The target is a DUF86 domain-containing protein from Methanoregulaceae.

Target sequence: MTDRSPVLYLSEIVASMDKIERYVAGVSYDEFVRQEQLVDAVERNIEKIGEAAAAIPEQIRKDHPEVPWKTIVGLRNKVIHHYFAVDREVIYQIAVKNIPETKAKIEKILRDYSR

Starting minibinder: SELEAEELRLLTPEETERLMRSVREFLEEQGVSPDIIAAAMEILGLPLTKREASRVVIAILNALWQ

The predicted pose of the binder on its target:
Amino acid sequence: MTDRSPVLYLSEIVASMDKIERYVAGVSYDEFVRQEQLVDAVERNIEKIGEAAAAIPEQIRKDHPEVPWKTIVGLRNKVIHHYFAVDREVIYQIAVKNIPETKAKIEKILRDYSR
Amino acid sequence: SELEAEELRLLTPEETERLMRSVREFLEEQGVSPDIIAAAMEILGLPLTKREASRVVIAILNALWQ
Repeated sequence: MTDRSPVLYLSEIVASMDKIERYVAGVSYDEFVRQEQLVDAVERNIEKIGEAAAAIPEQIRKDHPEVPWKTIVGLRNKVIHHYFAVDREVIYQIAVKNIPETKAKIEKILRDYSR
Repeated sequence: SELEAEELRLLTPEETERLMRSVREFLEEQGVSPDIIAAAMEILGLPLTKREASRVVIAILNALWQ
């Protein structure tokens, strides 16, 4: 039995996804790749999302296969280790495409649990 | 442009090897079949520009994110 509610981990994921969306709101690819601190901030939040996702009990992840949990958790390792000289185009794609799509799904899960 | 010129630069052999190792490890962690991993390694082992390599990685990621 874990010490923490899955709702806390789901909320952490949503909060970090919110930050990513705010950081890149109105930011073009060319602007993004030139702003080292912005890239670092997005990478940091991708790492936090993966850490929180890894802490969610496996049964909950199995109950919600619409979220790509294994890919999300795997990205934590990629970011933490500065994998293949961190391709900023890949990070931008995650921030502007993959995060908003996945956030909507996690928000729905969180709403169901928080009632 | 400066940005375009940098993206058209071919990866060095060292960069290529690091990219291939990193992608192989990621795909293995994801449970991707050995045959698909081998095909990805064949593509990434070609003399690719930075832009081309990035787009291969993005395609792989999008397939996994499904």

All structures and binding outcomes here come from computed models of the complex, not from measurements.

## Variant 1

In binder helix 4, Ile58 rests on target Glu89, Val90 and Gln93, and Asn62 hydrogen-bonds to that glutamine. Binder Trp65 nestles among target Pro68, Thr71, Ile72, Leu75 and Asn98 and hydrogen-bonds to Thr102. Which direction does predicted binding move with Ile58Asn/Asn62Ser/Trp65Tyr?

Result: Sharply downward, so the starting design remains the baseline, the best design so far. No reliable binding pose emerges. Lost hydrophobic bulk is a plausible cause, though the mutations cannot be judged separately.

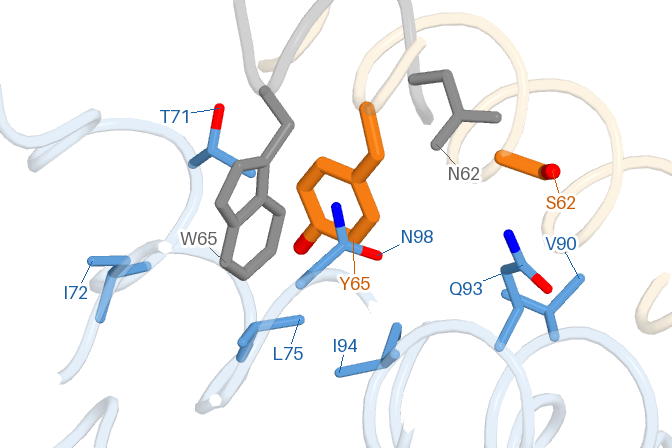
Trp65Tyr and Asn62Ser near target Thr71, Leu75 and Gln93, with old side chains gray, new ones orange and target residues blue. Throughout, dashed lines are the polar contacts of just the one model drawn; the text counts only contacts that most of the models share.

## Variant 2

Binder Phe26, in helix 2, lies against target Gly74 and Leu75, and binder Trp65 shares that leucine. For predicted binding, is Phe26Gln/Trp65Gln an upgrade or a downgrade?

Result: A large downgrade, and the binder cannot be placed with confidence. Polar, flexible glutamines are probably poor substitutes for aromatic rings on this largely nonpolar patch.

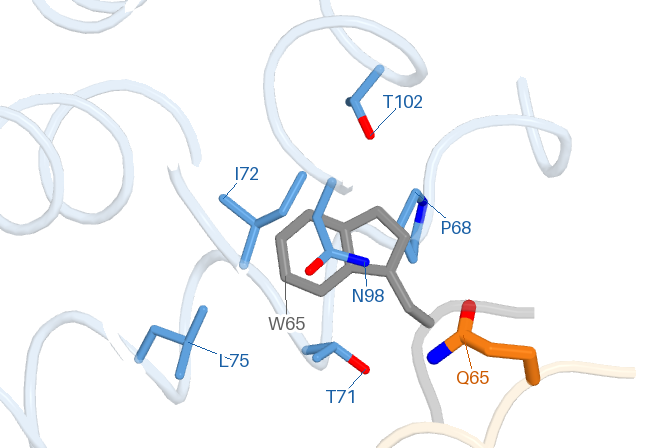
Trp65Gln, overlaid on the baseline pose, near target Pro68, Ile72, Leu75 and Thr102.

## Variant 3

Near binder Phe26, which covers target Gly74 and Leu75, binder Glu29 grazes target Lys70, Gly74 and Asn77. What's the predicted binding verdict on Phe26Leu/Glu29Asn?

Result: Unfavorable, with weaker binding expected. Binder Leu26 finds no lasting contact, and Asn29 only brushes target Lys70. Binder Gln30 also loses its hydrogen bond to the target Thr71 backbone. Leucine, although hydrophobic, may lack the ring's reach.

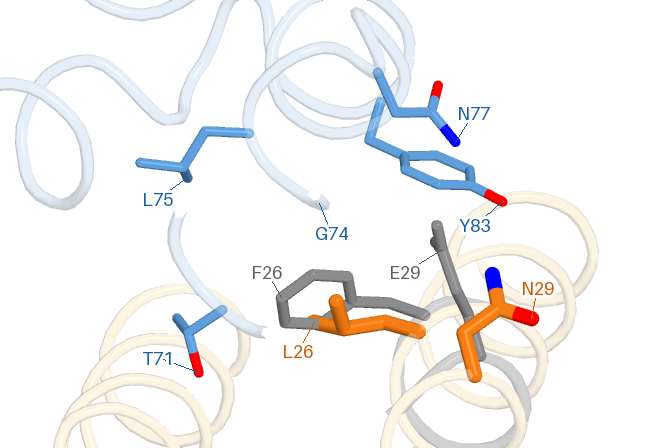
Phe26Leu and Glu29Asn near target Gly74, Leu75 and Asn77.

## Variant 4

In binder helix 4, Asn62 hydrogen-bonds to target Gln93, and the Leu64 backbone to target Thr71. Does Asn62Thr/Leu64Ser gain or lose predicted affinity compared with the baseline?

Result: It loses predicted affinity heavily, leaving no dependable pose to inspect. Serine could make the same backbone bond, so the earlier contacts explain little; the two substitutions may destabilize the helix end.

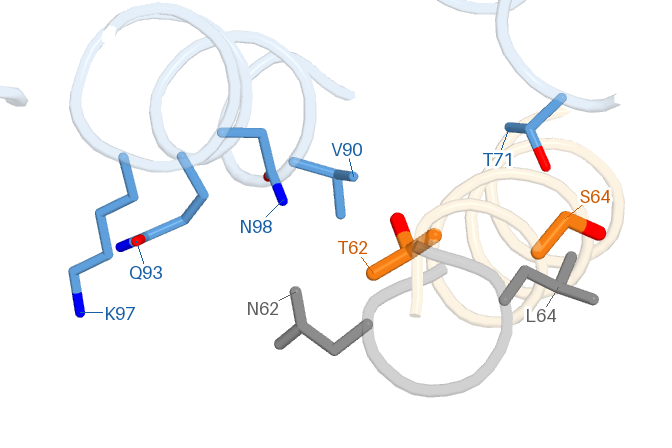
Asn62Thr and Leu64Ser near target Thr71, Gln93 and Asn98.

## Variant 5

Binder Leu3, in helix 1, touches target Val33. The binder's loop residue Leu46 has no regular partner, and its Ser54, in helix 4, meets target Glu89. Which way does modelled binding move with Leu3Glu/Leu46Ser/Ser54Arg?

Result: Downward. Binder Arg54 forms salt bridges with target Asp87 and Glu89, but binder Arg55 loses its bridge to Glu89. The binder's Glu3 and Ser46 hold no contacts, and its Glu7 loses a hydrogen bond to target Tyr29. Loosening helix 1 may outweigh the new charge pairs.

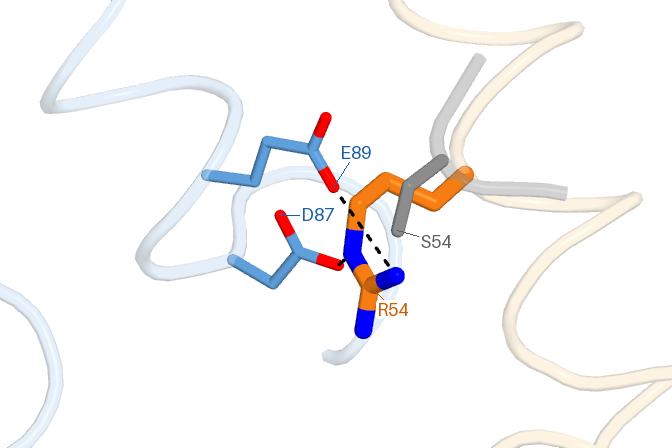
Ser54Arg beside target Asp87 and Glu89.

## Variant 6

Binder Leu19, in helix 2, leans on target Phe84, and Ser54 on target Glu89, while Ser33 occupies a binder loop without lasting contact. Is Leu19Ala/Ser33Asp/Ser54Arg a predicted upgrade or downgrade?

Result: A downgrade. Binder Ala19 merely skims target Tyr83, and Asp33 stays unengaged. Binder Arg54 touches target Glu89, but neither it nor neighboring Arg55 forms a salt bridge there. The variant seems to give up nonpolar packing for little return.

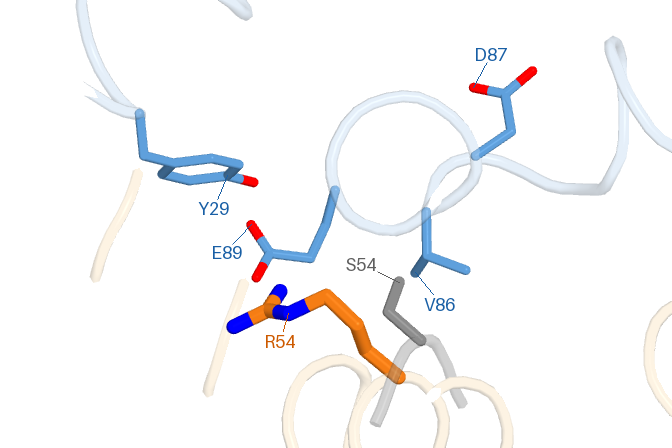
Ser54Arg near target Val86, Asp87 and Glu89.

## Variant 7

In binder helix 2, Ser22 sits against target Tyr83 and Phe84, and Glu29 lightly contacts target Lys70, Gly74 and Asn77. What's the computed verdict on Ser22Tyr/Glu29Asp?

Result: Favorable, with stronger predicted binding, and both mutations enter the baseline. Binder Tyr22 spreads over target Val79, His82 and Tyr83, while Asp29 remains marginal, making the added ring the likelier contributor. Binder Arg55 again loses its salt bridge to target Glu89, so that pair appears dispensable.

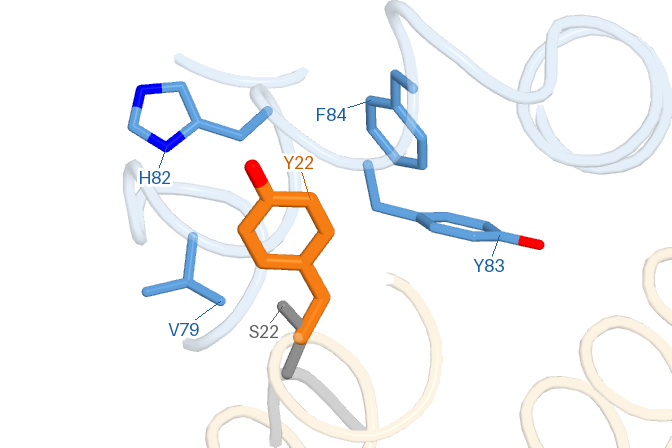
Ser22Tyr among target Val79, His82, Tyr83 and Phe84.

## Variant 8

Binder Leu3 now touches target Asp30 and Val33. In binder helix 4, Ser54 hydrogen-bonds to target Asp87 and meets Glu89, while Leu61 rests on target Ile94. Is Leu3Val/Ser54Ala/Leu61Ile expected to gain or lose affinity?

Result: It gains predicted affinity and becomes the baseline. The binder shifts, with Val3 adding target Arg34, Ala54 settling against target Val86 and Glu89, and Ile61 just grazing target Val90. Compact side chains may permit better seating, but no mutation can be credited alone.

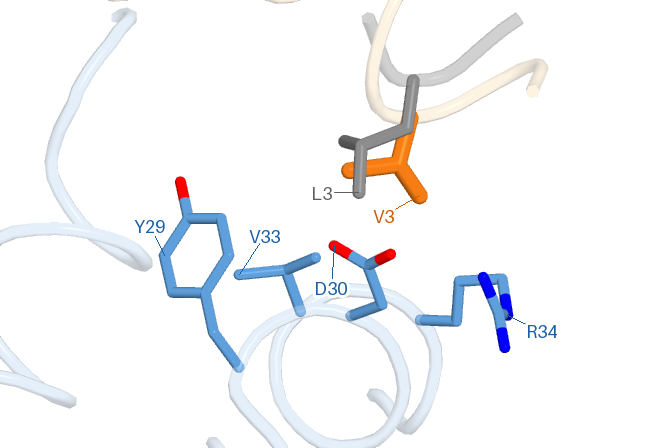
Leu3Val near target Tyr29, Asp30, Val33 and Arg34.

## Variant 9

Binder Gln30, in helix 2, hydrogen-bonds to the backbones of target Lys70 and Thr71 and to the threonine side chain. Binder Ala53, in helix 4, brushes target Val86. Where does predicted binding go with Gln30Glu/Ala53Gly?

Result: Downward. Binder Glu30 stays against both target residues, but its side chain stops bonding to their backbones, probably because a carboxylate cannot donate hydrogen bonds as an amide does. Binder Gly53 keeps the faint contact, though glycine may also loosen the helix.

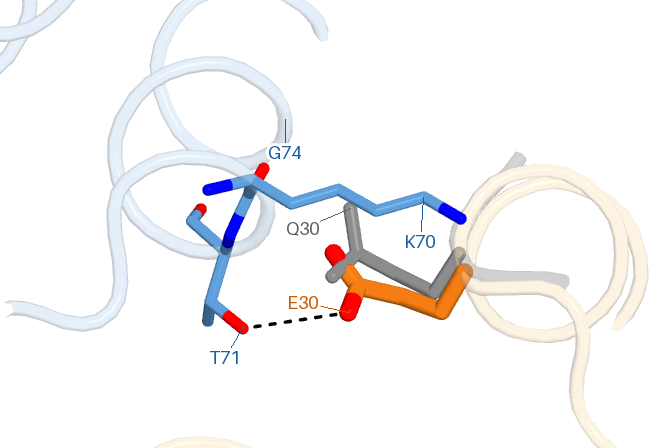
Gln30Glu beside target Lys70, Thr71 and Gly74.

## Variant 10

Along binder helix 2, Arg18 skims target Tyr83, Leu19 meets target Val86, and Tyr22 lies on target Lys78 and Phe84. For modelled binding, is Arg18Ser/Leu19Val/Tyr22Trp an upgrade or a downgrade?

Result: An upgrade, and all three mutations carry forward. Binder Trp22 fits among target Leu75, Lys78, His82 and Phe84 and hydrogen-bonds to the Lys78 backbone. Binder Ser18 contacts target Tyr83 and Phe84 and bonds to the backbone of Ala85, on which binder Val19 rests. The indole offers both breadth and a hydrogen-bond donor, and smaller neighbors may let it approach closely.

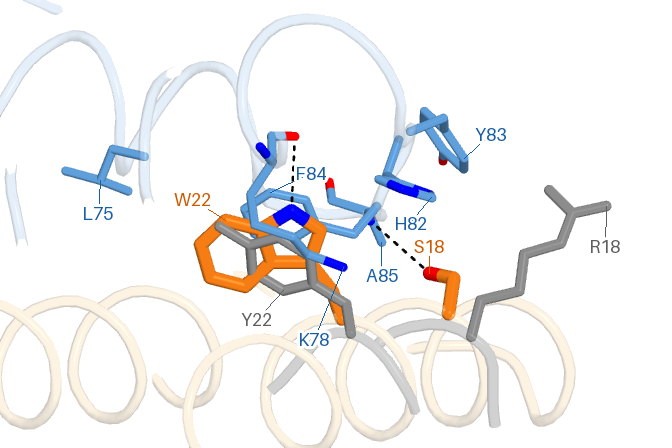
Tyr22Trp and Arg18Ser near target Lys78, His82, Phe84 and Ala85.

## Variant 11

Binder loop residues Ser1 and Leu11 graze target Asp30 and Ala85, respectively, while binder Trp22 fills the site around target Lys78 and Phe84. What's the predicted verdict on Ser1Asn/Leu11Gly/Trp22Gln?

Result: Strongly unfavorable, with much weaker binding expected. Both loop positions remain peripheral. Binder Gln22 hydrogen-bonds to the target His81 backbone, but the pose shifts and binder Ser18 loses its bond to target Ala85. A polar link apparently cannot replace the ring's packing.

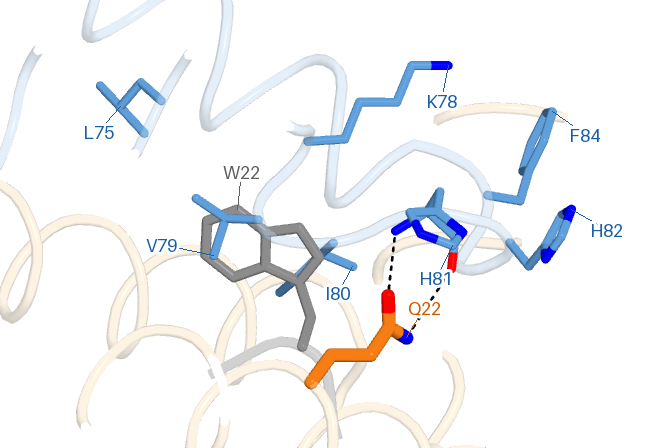
Trp22Gln near target Lys78, His81, His82 and Phe84.

## Variant 12

Binder Glu15, in helix 2, touches target Ala85, and Phe26 covers target Gly74, Leu75 and Lys78. The binder's Leu64 backbone bonds to target Thr71. Does Glu15Asp/Phe26Ile/Leu64Arg gain or lose computed affinity?

Result: It loses a great deal in the prediction, and docks differently. Binder Ile26 lands on target Thr71, Asp15 scarcely reaches target Val79 and Tyr83, and Arg64 skims target Pro68 and Thr71. Removing the flat ring may contribute, but the rearrangement obscures individual effects.

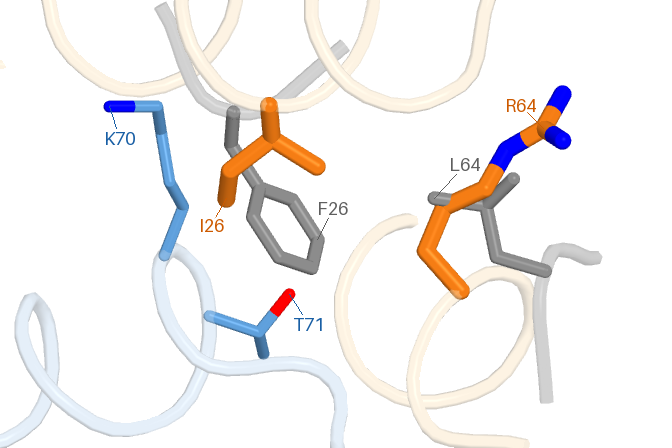
Phe26Ile and Leu64Arg near target Lys70 and Thr71, with the baseline overlaid on the variant's pose.

## Variant 13

Binder Glu7, in helix 1, hydrogen-bonds to target Tyr29 but lies near the like-charged target Glu89. Binder Glu15 meets target Ala85, and Gln30 bonds to target Lys70 and Thr71. Which direction does expected binding move with Glu7Lys/Glu15Asp/Gln30Ala?

Result: Downward, despite new salt bridges from binder Lys7 to target Asp30 and binder Asp29 to target Lys78. Binder Asp15 preserves its contact, but Lys7 drops the tyrosine hydrogen bond and Ala30 retains only a bond through its own backbone. The lost hydrogen bonds probably matter more than the added charge pairs.

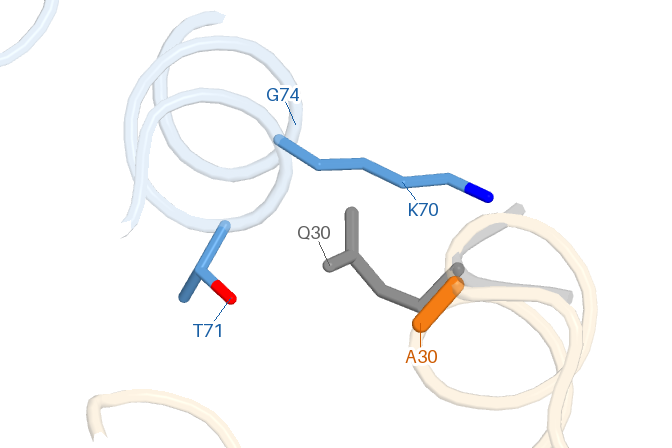
Gln30Ala beside target Lys70, Thr71 and Gly74.

## Variant 14

Binder Val3 tucks among target Tyr29, Asp30, Val33 and Arg34. Binder Gln30 bonds to target Lys70 and Thr71, and the binder's Leu64 backbone to that threonine. Is Val3Leu/Gln30His/Leu64Phe a predicted upgrade or downgrade?

Result: A downgrade. Binder Leu3 makes only glancing contact, and His30 bonds to the target Thr71 side chain but misses the backbone. Binder Phe64 keeps its backbone bond, while Phe26 leaves target Gly74 and Leu75. Histidine's rigid ring likely cannot reproduce glutamine's geometry.

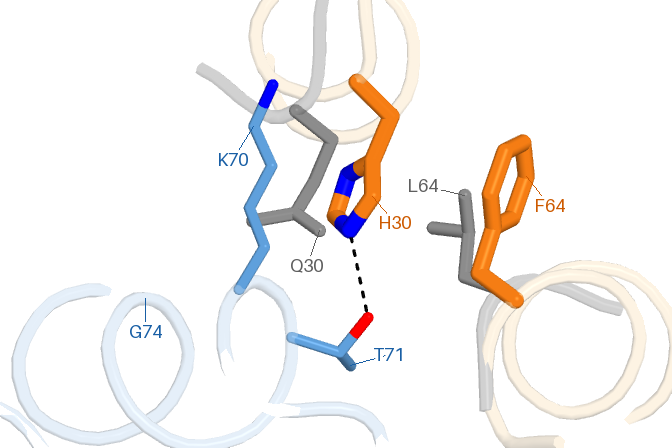
Gln30His and Leu64Phe near target Lys70, Thr71 and Gly74.

## Variant 15

Binder Glu15 rests on target Ala85, Trp22 occupies the site around target Lys78, and Gln30 bonds to target Lys70 and Thr71. What's the modelled verdict on Glu15Ile/Trp22Tyr/Gln30Asn?

Result: Unfavorable, with far weaker predicted binding. Binder Ile15 disengages, Tyr22 moves to target Val79 and Ile80, and the shorter Asn30 bonds only to target Thr71. Tyrosine at binder position 22 featured in an earlier gain, so the drop may reflect combined losses along helix 2.

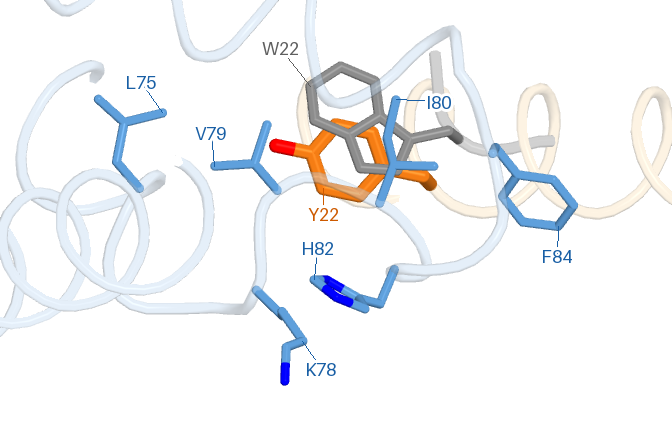
Trp22Tyr near target Lys78, Val79, Ile80 and Phe84.

## Variant 16

Binder Val3 sits against the target helix bearing Val33, Val19 meets target Ala85, and Trp22 spans target Leu75, Lys78, His82 and Phe84. Does Val3Leu/Val19Ala/Trp22Ser gain or lose predicted affinity?

Result: It loses predicted affinity, and the baseline stands. In a shifted pose, binder Leu3 retains target Asp30 and Val33, Ala19 meets target Tyr83, and Ser22 only brushes the surface. Losing the indole probably hurts, although the drop is milder than in the Gln22 and Tyr22 replacements of tryptophan, so size alone does not explain it.

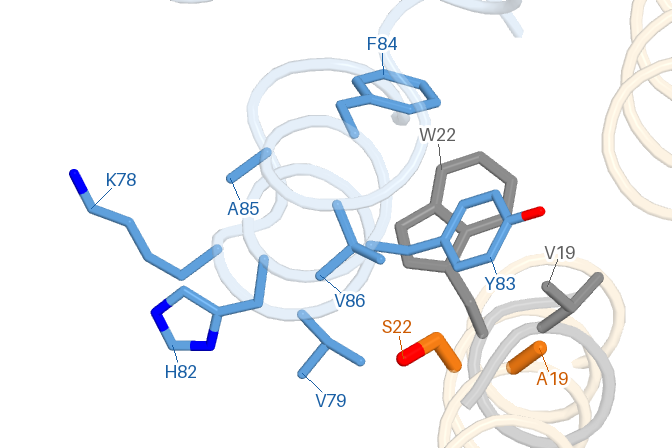
Trp22Ser and Val19Ala near target Lys78, Val79, Tyr83 and Ala85.

## What the predictions favor

The best design is variant 10, predicted to bind far better than the start. It carries Leu3Val/Arg18Ser/Leu19Val/Ser22Trp/Glu29Asp/Ser54Ala/Leu61Ile.

Final sequence: SEVEAEELRLLTPEETESVMRWVREFLEDQGVSPDIIAAAMEILGLPLTKREAARVVIAIINALWQ

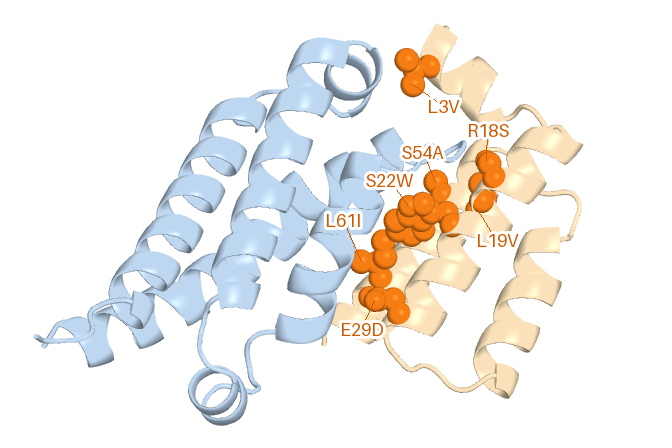
The final complex, with the target pale blue, the binder pale orange and side chains that differ from the start as orange spheres.

Because mutations always come in groups, preferences at single positions are inferences. The predictions favor binder aromatics Trp22, Phe26 and Trp65 around target Leu75, with the tryptophans also donating hydrogen bonds. They favor Gln30 on the binder, whose amide reaches the backbones of target Lys70 and Thr71.

Compact binder residues appear to suit the surrounding sites: Val3 by target Val33, Ser18 and Val19 by target Ala85, and Ala54 by target Val86. Binder Val57 and Ile58 supply nonpolar contact with target Val90.

The models disfavor replacing the aromatics with smaller or polar residues, altering Gln30, or making several polar substitutions near the end of helix 4. They also disfavor adding salt bridges at the expense of close packing and hydrogen bonds to the target backbone.